# Editing a minibinder against a MaoC-like dehydratase

The target was a MaoC-like dehydratase from Alphaproteobacteria.

Target sequence: MSKSLFLDDLQVGQQWHGGPIEMTEADIIRFASEYDPQPMHIDSAAAANGRFGGIIASGWHVASVVMRDFVEVAPFGNTPLLGLKIDDLTWRVPVRPGDVLRITREVVDIARSRSKPDRGVLTMRMTVTNQEGAVVMAFTNLIQMPTRPDIDS

Starting binder, the first template: MSRSEEQFRRLLGFIEWQQDLEDPEEAIMNFIILMRAFLESFGGDKEAFRRLLEEHRDDVEEIREFERKYGLNFLEEYLN

In silico complex, binder last:
Amino acid sequence: MSKSLFLDDLQVGQQWHGGPIEMTEADIIRFASEYDPQPMHIDSAAAANGRFGGIIASGWHVASVVMRDFVEVAPFGNTPLLGLKIDDLTWRVPVRPGDVLRITREVVDIARSRSKPDRGVLTMRMTVTNQEGAVVMAFTNLIQMPTRPDIDS
Amino acid sequence: MSRSEEQFRRLLGFIEWQQDLEDPEEAIMNFIILMRAFLESFGGDKEAFRRLLEEHRDDVEEIREFERKYGLNFLEEYLN
């Protein structure tokens, strides 16, 4: 029984799902206090009088929990991966305390290296939705991923 | 804060965030989802809906502006 997947095991259109991830006010304030300490993320009184009517999560916090979820879900098992690039990262809907996030990860391209047959580049589209189904964030991730050892080329 | 007020704030926050993005397909899809959630939060109580709109006239104008920009009329259809 194998739980590890390699590049040659994947197909364009294949999907994995992550979450639920609850975005608590305490976690929103803790993350932003270290990494994005704007008043709209850490100061409830200031945020209540601001343009969003309350605390919202840092966009970087949302991106960070997506990475944590990927590690926890481990869709490819123990296969070592190297993140190469993030394209088209867009934040679209504010994330408020109590929001529940879900993630869809889809394979959109697979490119084997001609000069390095033991690996290639996996391109994945990540889409993050809230409990209403609205897309709060999306991005494309290019990942270096090995091929299965001893696989015919 | 009531459920209707939370949904109202989500919708307004989305509109504020999207104003400078040129991505009409995604903007329309998210708007429809959030607008439906907002309207459904009233459970058919159109008097409560009208009261919220009257209390927040400037904010409602932001929603109407968004609808005009994309050729949508959800508010008008709901009020009928």

All structures and effects were computed rather than measured, with each outcome reflecting how a prediction model rated the interface.

## 1. R9N, G13T and F14K

The first variant combined R9N, G13T and F14K, and it ranked far lower than the template. In the binder's first helix, R9 had rested against target G53, G13 had grazed target F52 and P94, and F14 had covered target V93. The variant could not be placed reliably on the target. Lysine may have suited the hydrophobic V93 poorly, but the three effects were not separated.

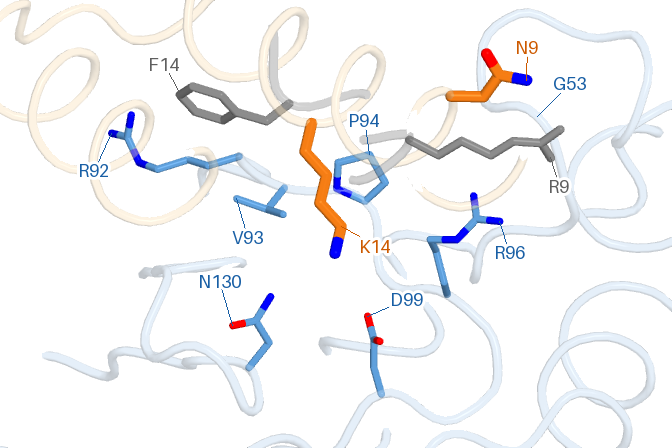
R9N and F14K overlaid on the template's pose, with old side chains gray, new ones orange and target residues, including G53 and V93, blue. Dashes in these pictures mark polar contacts in a single prediction; the discussion ignores those that don't recur across predictions.

## 2. N30D

N30D produced a large predicted loss. N30, in the binder's second helix, had lain against target A134 and V135 and hydrogen-bonded to the V135 backbone. Aspartate is similar in shape, but its charged side chain cannot donate a hydrogen bond, which may explain why no dependable binding mode emerged.

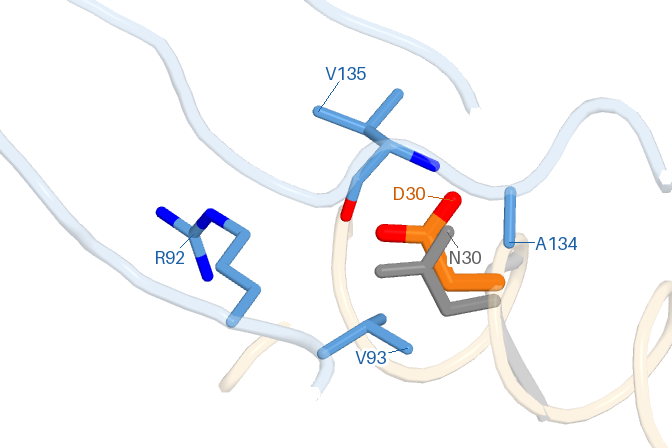
N30D overlaid on the template's pose beside target A134 and V135.

## 3. R10K, L21Q and L34F

With R10K, L21Q and L34F, the modelled interface deteriorated sharply. Binder R10 had formed a salt bridge with target D99, loop residue L21 had skimmed target T90 and W91, and L34 had nestled against target V93 and A134. The variant's placement was uncertain, so neither lysine's shorter reach, glutamine's polarity nor phenylalanine's bulk could be singled out.

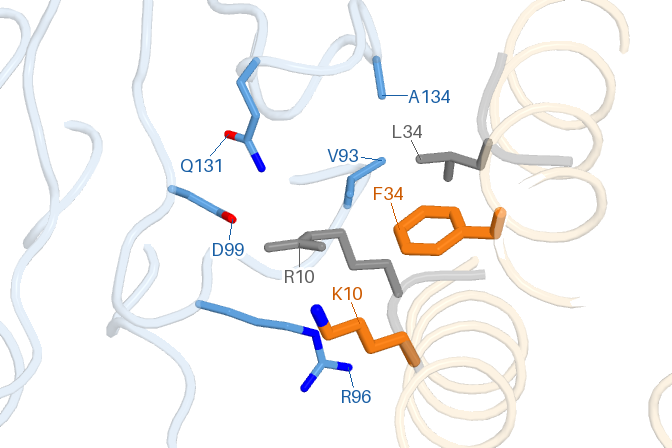
R10K and L34F near target V93, D99 and A134.

## 4. G13P, E16I and D23V

The variant carrying G13P, E16I and D23V was expected to be a much weaker binder, and its position was unresolved. The hydrophobic replacements removed the charges behind two salt bridges, from binder E16 to target R51 and from binder D23 to target R92. Proline might also have distorted the first helix where it passed target F52 and P94.

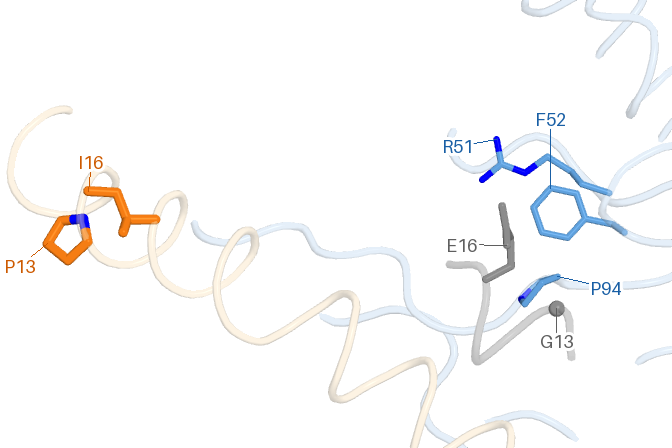
E16I and G13P superimposed on the template's pose near target R51, F52 and P94.

## 5. R9K, Q18L and L34K

Together, R9K, Q18L and L34K ranked far lower, without a convincing complex. Binder R9 had contacted target G53, while Q18 had only brushed target R92. L34K brought a charge to the position facing the nonpolar target residues V93 and A134, a plausible cost that this combination did not isolate.

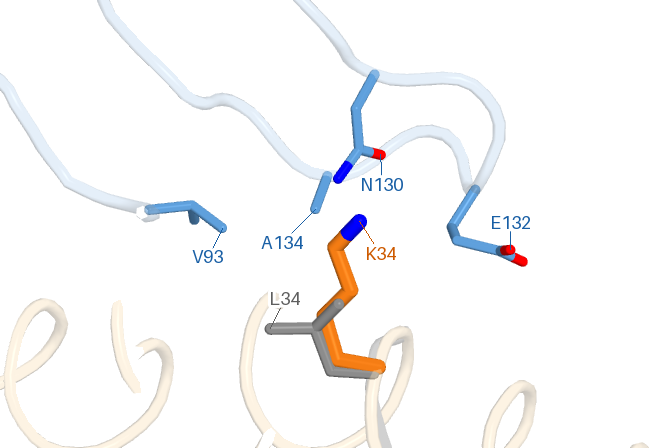
L34K laid onto the template's pose near target V93 and A134.

## 6. R9N

R9N alone was expected to reduce affinity greatly, so this part of the first variant was damaging by itself. Binder R9 had leaned on target G53, which the shorter asparagine might not reach. That modest contact did not fully explain why the binder no longer had a clear placement.

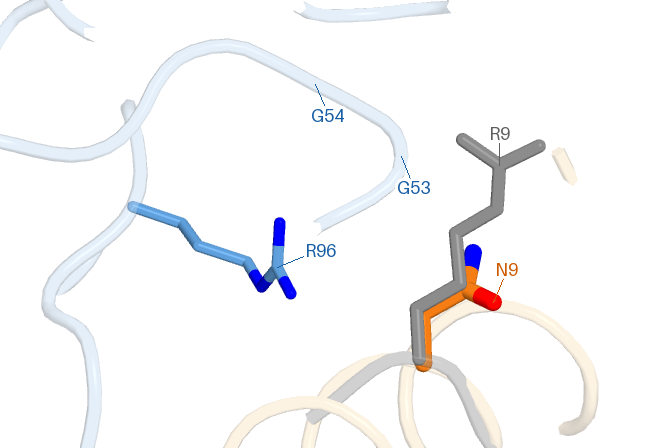
R9N beside target G53, G54 and R96.

## 7. R9H, R10Q and A37R

A large predicted loss followed R9H, R10Q and A37R, and the binding geometry was uncertain. The edits replaced the arginine beside target G53, neutralized the partner of target D99, and put a long side chain where binder A37 had fitted against target E132. Any attraction between the new arginine and E132 apparently failed to compensate.

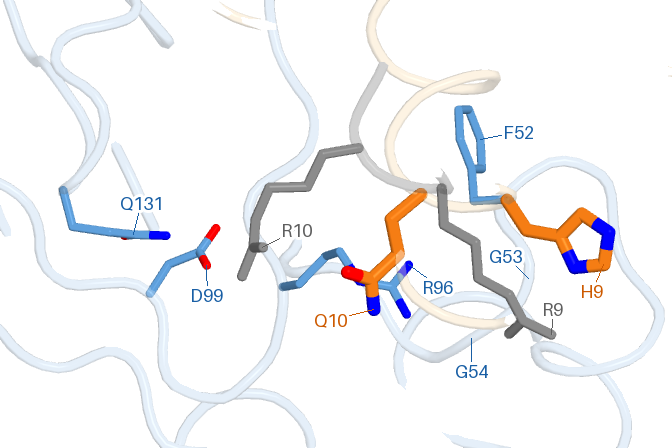
R9H and R10Q overlaid on the template's pose near target G53, R96 and D99.

## 8. W17M

With W17M, the modelled interface improved greatly. W17, in the binder's first helix, had contacted target F52, W91, R92 and P94 and hydrogen-bonded to the W91 backbone. Methionine gave up that bond but kept those neighbours and added target V93, while binder L21 settled against target T90. A flexible, nonpolar chain probably fitted this patch better than a rigid indole ring. This variant became the template.

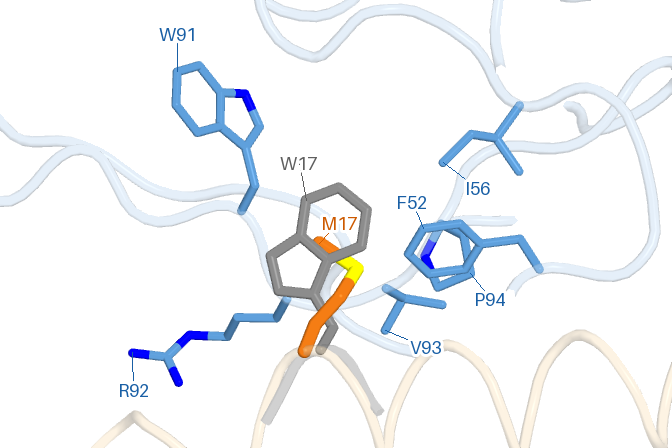
W17M among target F52, W91, R92, V93 and P94.

## 9. D59K

D59K ranked far below the new template. Binder D59 lay in the fourth helix and had no persistent contact with the target, so contacts did not explain the result or the variant's uncertain placement. The charge reversal may have acted indirectly, through the binder's own fold.

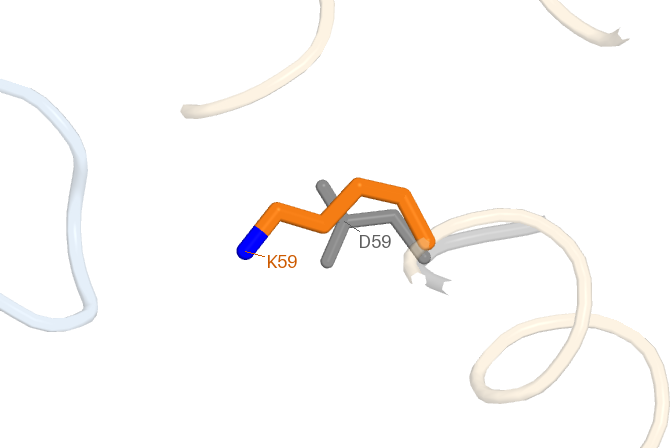
D59K laid onto the template's pose, with no target residue close enough to draw.

## 10. L34V

L34V was expected to make a much weaker binder. Binder L34 had reached from the second helix to target V93 and A134. Valine is also hydrophobic, but it is shorter and less favorable in helices, and either property could account for the lack of a well-defined complex.

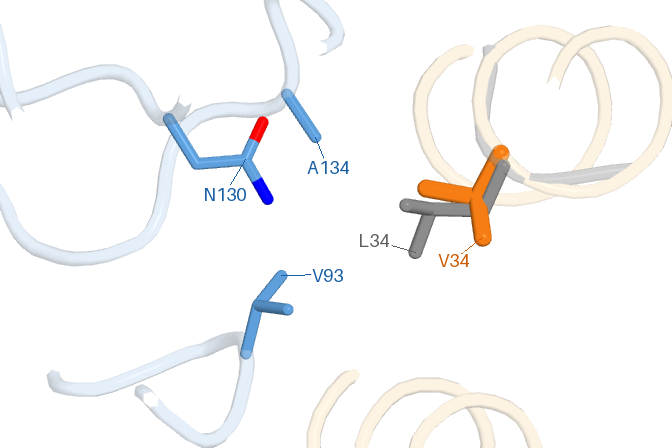
L34V superimposed on the template's pose near target V93, N130 and A134.

## 11. R10W

The modelled interface deteriorated severely with R10W, leaving no trustworthy arrangement. In the template, binder R10 had touched target V93 and R96 and paired with target D99, despite the nearby positive charge of R96. Tryptophan removed that repulsion but also the salt bridge, suggesting that the pairing, or arginine's slender shape, mattered more.

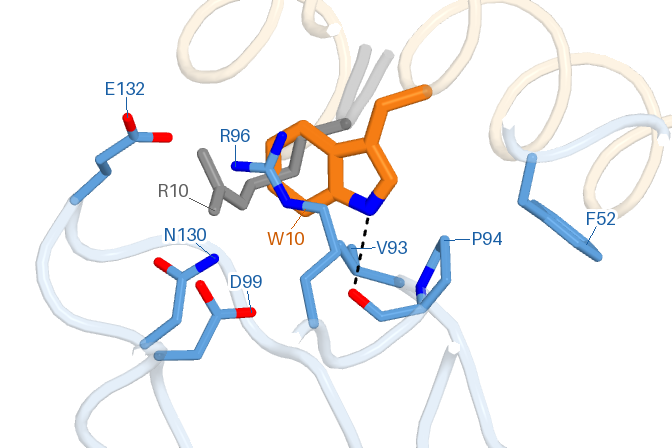
R10W near target V93, R96 and D99.

## 12. M17E

M17E brought a large predicted loss, and the variant had no settled position. Binder M17 had occupied the patch formed by target F52 and W91 through P94. Although target R92 offered a positive charge, burying a carboxylate among the otherwise nonpolar side chains was probably too costly.

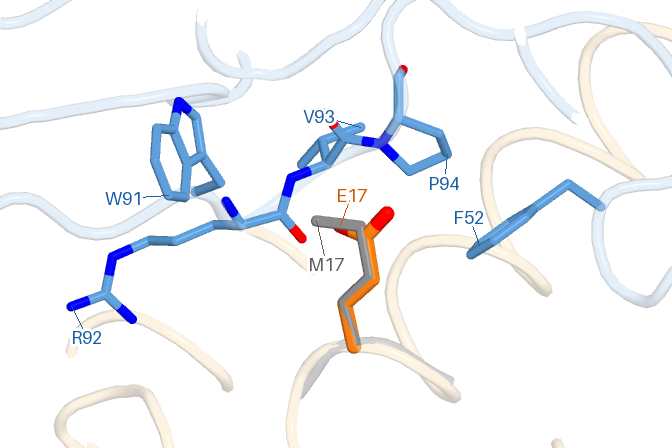
M17E overlaid on the template's pose among target F52, W91, R92 and P94.

## 13. L34F

On its own, L34F ranked far lower and could not be positioned with confidence. The space that binder L34 had filled beside target V93 and A134 may have been too tight for an aromatic ring. Taken with L34V, this suggested that hydrophobicity was insufficient without a matching shape.

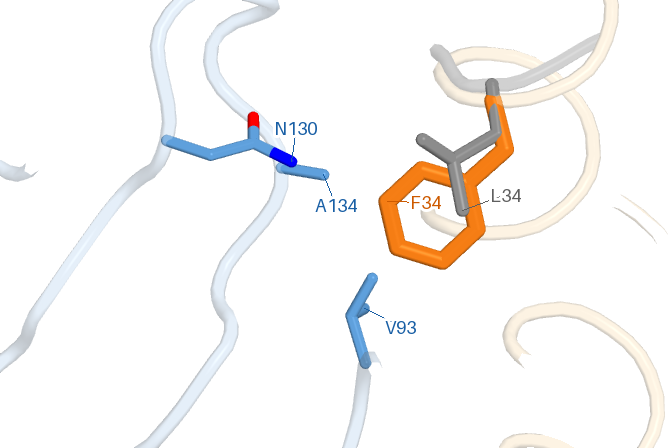
L34F laid onto the template's pose beside target V93, N130 and A134.

## 14. R3A, F14A and L21Q

The combination of R3A, F14A and L21Q gave a predicted gain. Binder position 3 had no lasting target contact before or after, and A14 still touched target V93 as phenylalanine had. In the loop, L21 had rested on target T90, whereas Q21 hydrogen-bonded to the backbone of target W91.

Elsewhere, binder E6 gained a salt bridge to target R96, and binder Q18 and N30 gained packing against target R92 and V93, respectively. Binder R10 lost contact with V93, and binder D23 lost both its packing and its salt bridge with R92. Glutamine's amide may have suited the exposed backbone of the target strand, but no edit could be credited alone. All three were carried forward in the new template.

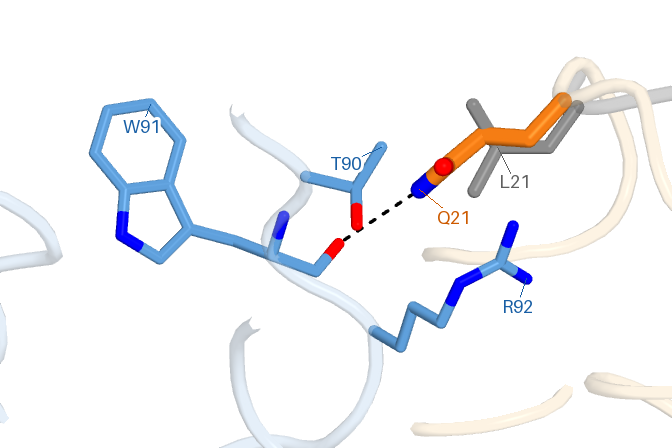
L21Q beside target T90, W91 and R92.

## 15. E6Y, Q21W and N30H

E6Y, Q21W and N30H were expected to reduce affinity substantially. Aromatic rings replaced the binder's salt-bridge partner for target R96 and the amides that had bonded to the backbone at target W91 and V135. No reliable complex was predicted, perhaps because the rings could not reproduce those polar interactions.

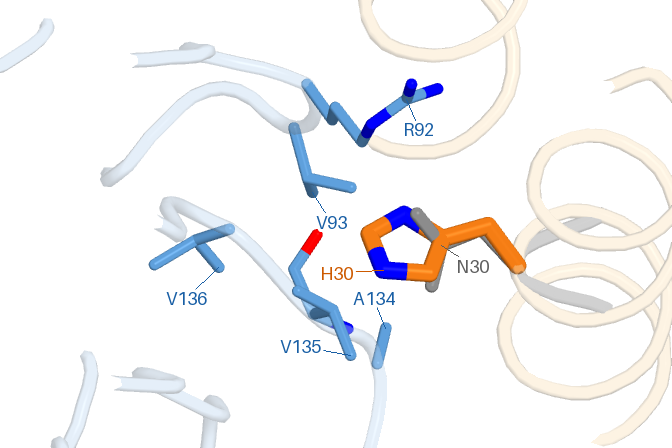
N30H superimposed on the template's pose near target V93, A134 and V135.

## 16. N30L

The N30L variant ranked far lower, with its orientation left in doubt. Leucine could in principle pack against target V93, A134 and V135 as binder N30 had, but its side chain could not bond to the V135 backbone. Like N30D, it pointed to a need for a well-placed hydrogen-bond donor.

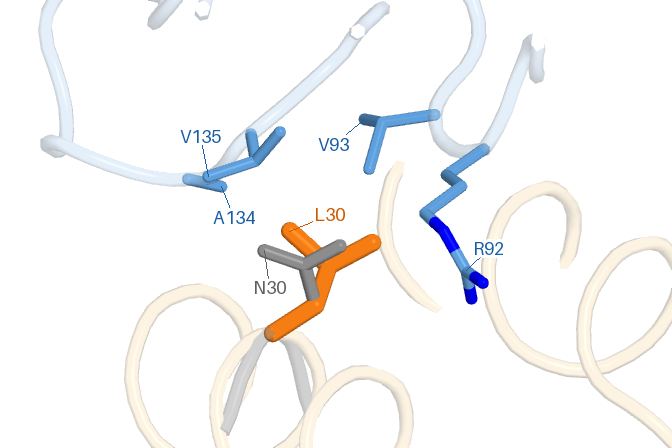
N30L overlaid on the template's pose near target V93, A134 and V135.

## 17. M1D, I33V and L34I

After M1D, I33V and L34I, the modelled interface deteriorated greatly and lost its defined geometry. Binder M1 had made only glancing contact with target G53 and R96. Binder I33 had covered target E132, G133 and A134, while L34 had met target V93, E132 and A134. Shortening one side chain and moving its neighbour's branch point may have loosened this packing, although M1D could also have contributed.

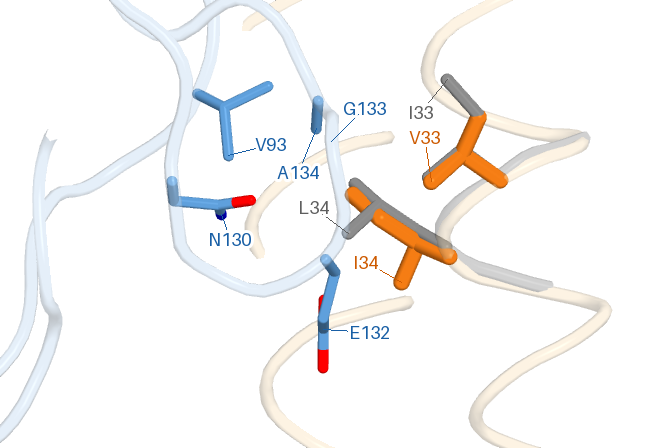
L34I and I33V against target V93, E132, G133 and A134.

## 18. G13A, Q18H and E26Q

G13A, Q18H and E26Q produced a large predicted loss. Binder A13 packed more fully against target F52 and P94, Q26 kept contact with target R92 and added V135, and binder D23 regained its salt bridge to R92. However, binder H18 scarcely reached R92, where glutamine had packed and hydrogen-bonded. Binder R10, A14 and E16 also lost their packing against target R96, V93 and R51, respectively. The first helix may have shifted unfavorably, though the responsible edit was not isolated.

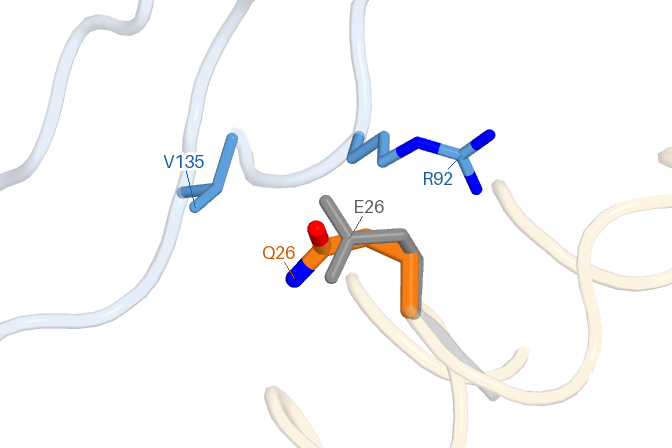
E26Q beside target R92 and V135.

## 19. L34F

Made in the current template, L34F was again expected to give a much weaker binder, and no credible placement emerged. Binder L34 had contacted target E132 as well as V93 and A134 here. Trimming binder F14, another neighbour of V93, to alanine had apparently not made room for a ring at position 34.

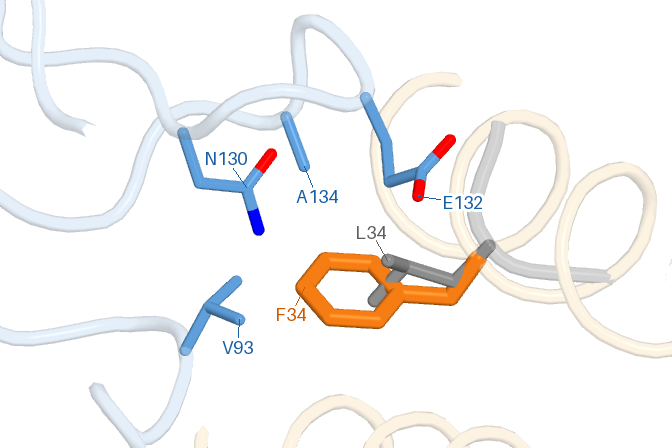
L34F laid onto the template's pose near target V93, E132 and A134.

## The final design and the target's preferences

The best design was variant 14, which carried R3A, F14A, W17M and L21Q and ranked far higher than the start, with a confidently predicted interface.

Final sequence: MSASEEQFRRLLGAIEMQQDQEDPEEAIMNFIILMRAFLESFGGDKEAFRRLLEEHRDDVEEIREFERKYGLNFLEEYLN

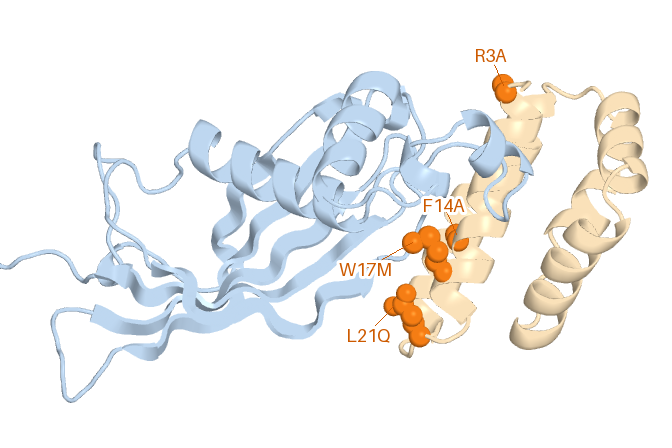
The final complex, with the target pale blue, the binder pale orange and side chains that differ from the start as orange spheres.

The predictions favored a closely fitted nonpolar centre. Methionine at binder position 17 lay against target F52 and W91 through P94, and leucine at 34 met target V93 and A134. Binder I33 and A37 lined the target loop around E132, and alanine sufficed at position 14.

Around this centre, the favored design used amides for hydrogen bonds: binder N30 and Q21 to the target backbone at V135 and W91, and binder Q18 and Q7 to target R92 and E132. Binder E6, R10 and E16 supplied opposite charges for target R96, D99 and R51. Of these polar positions, only 10 and 30 were tested by single edits.

The predictions disfavored a negative charge at binder position 17, smaller or bulkier replacements for L34, loss of the N30 amide and tryptophan at 10. They also favored keeping binder R9 and D59, for reasons that the contacts left unclear.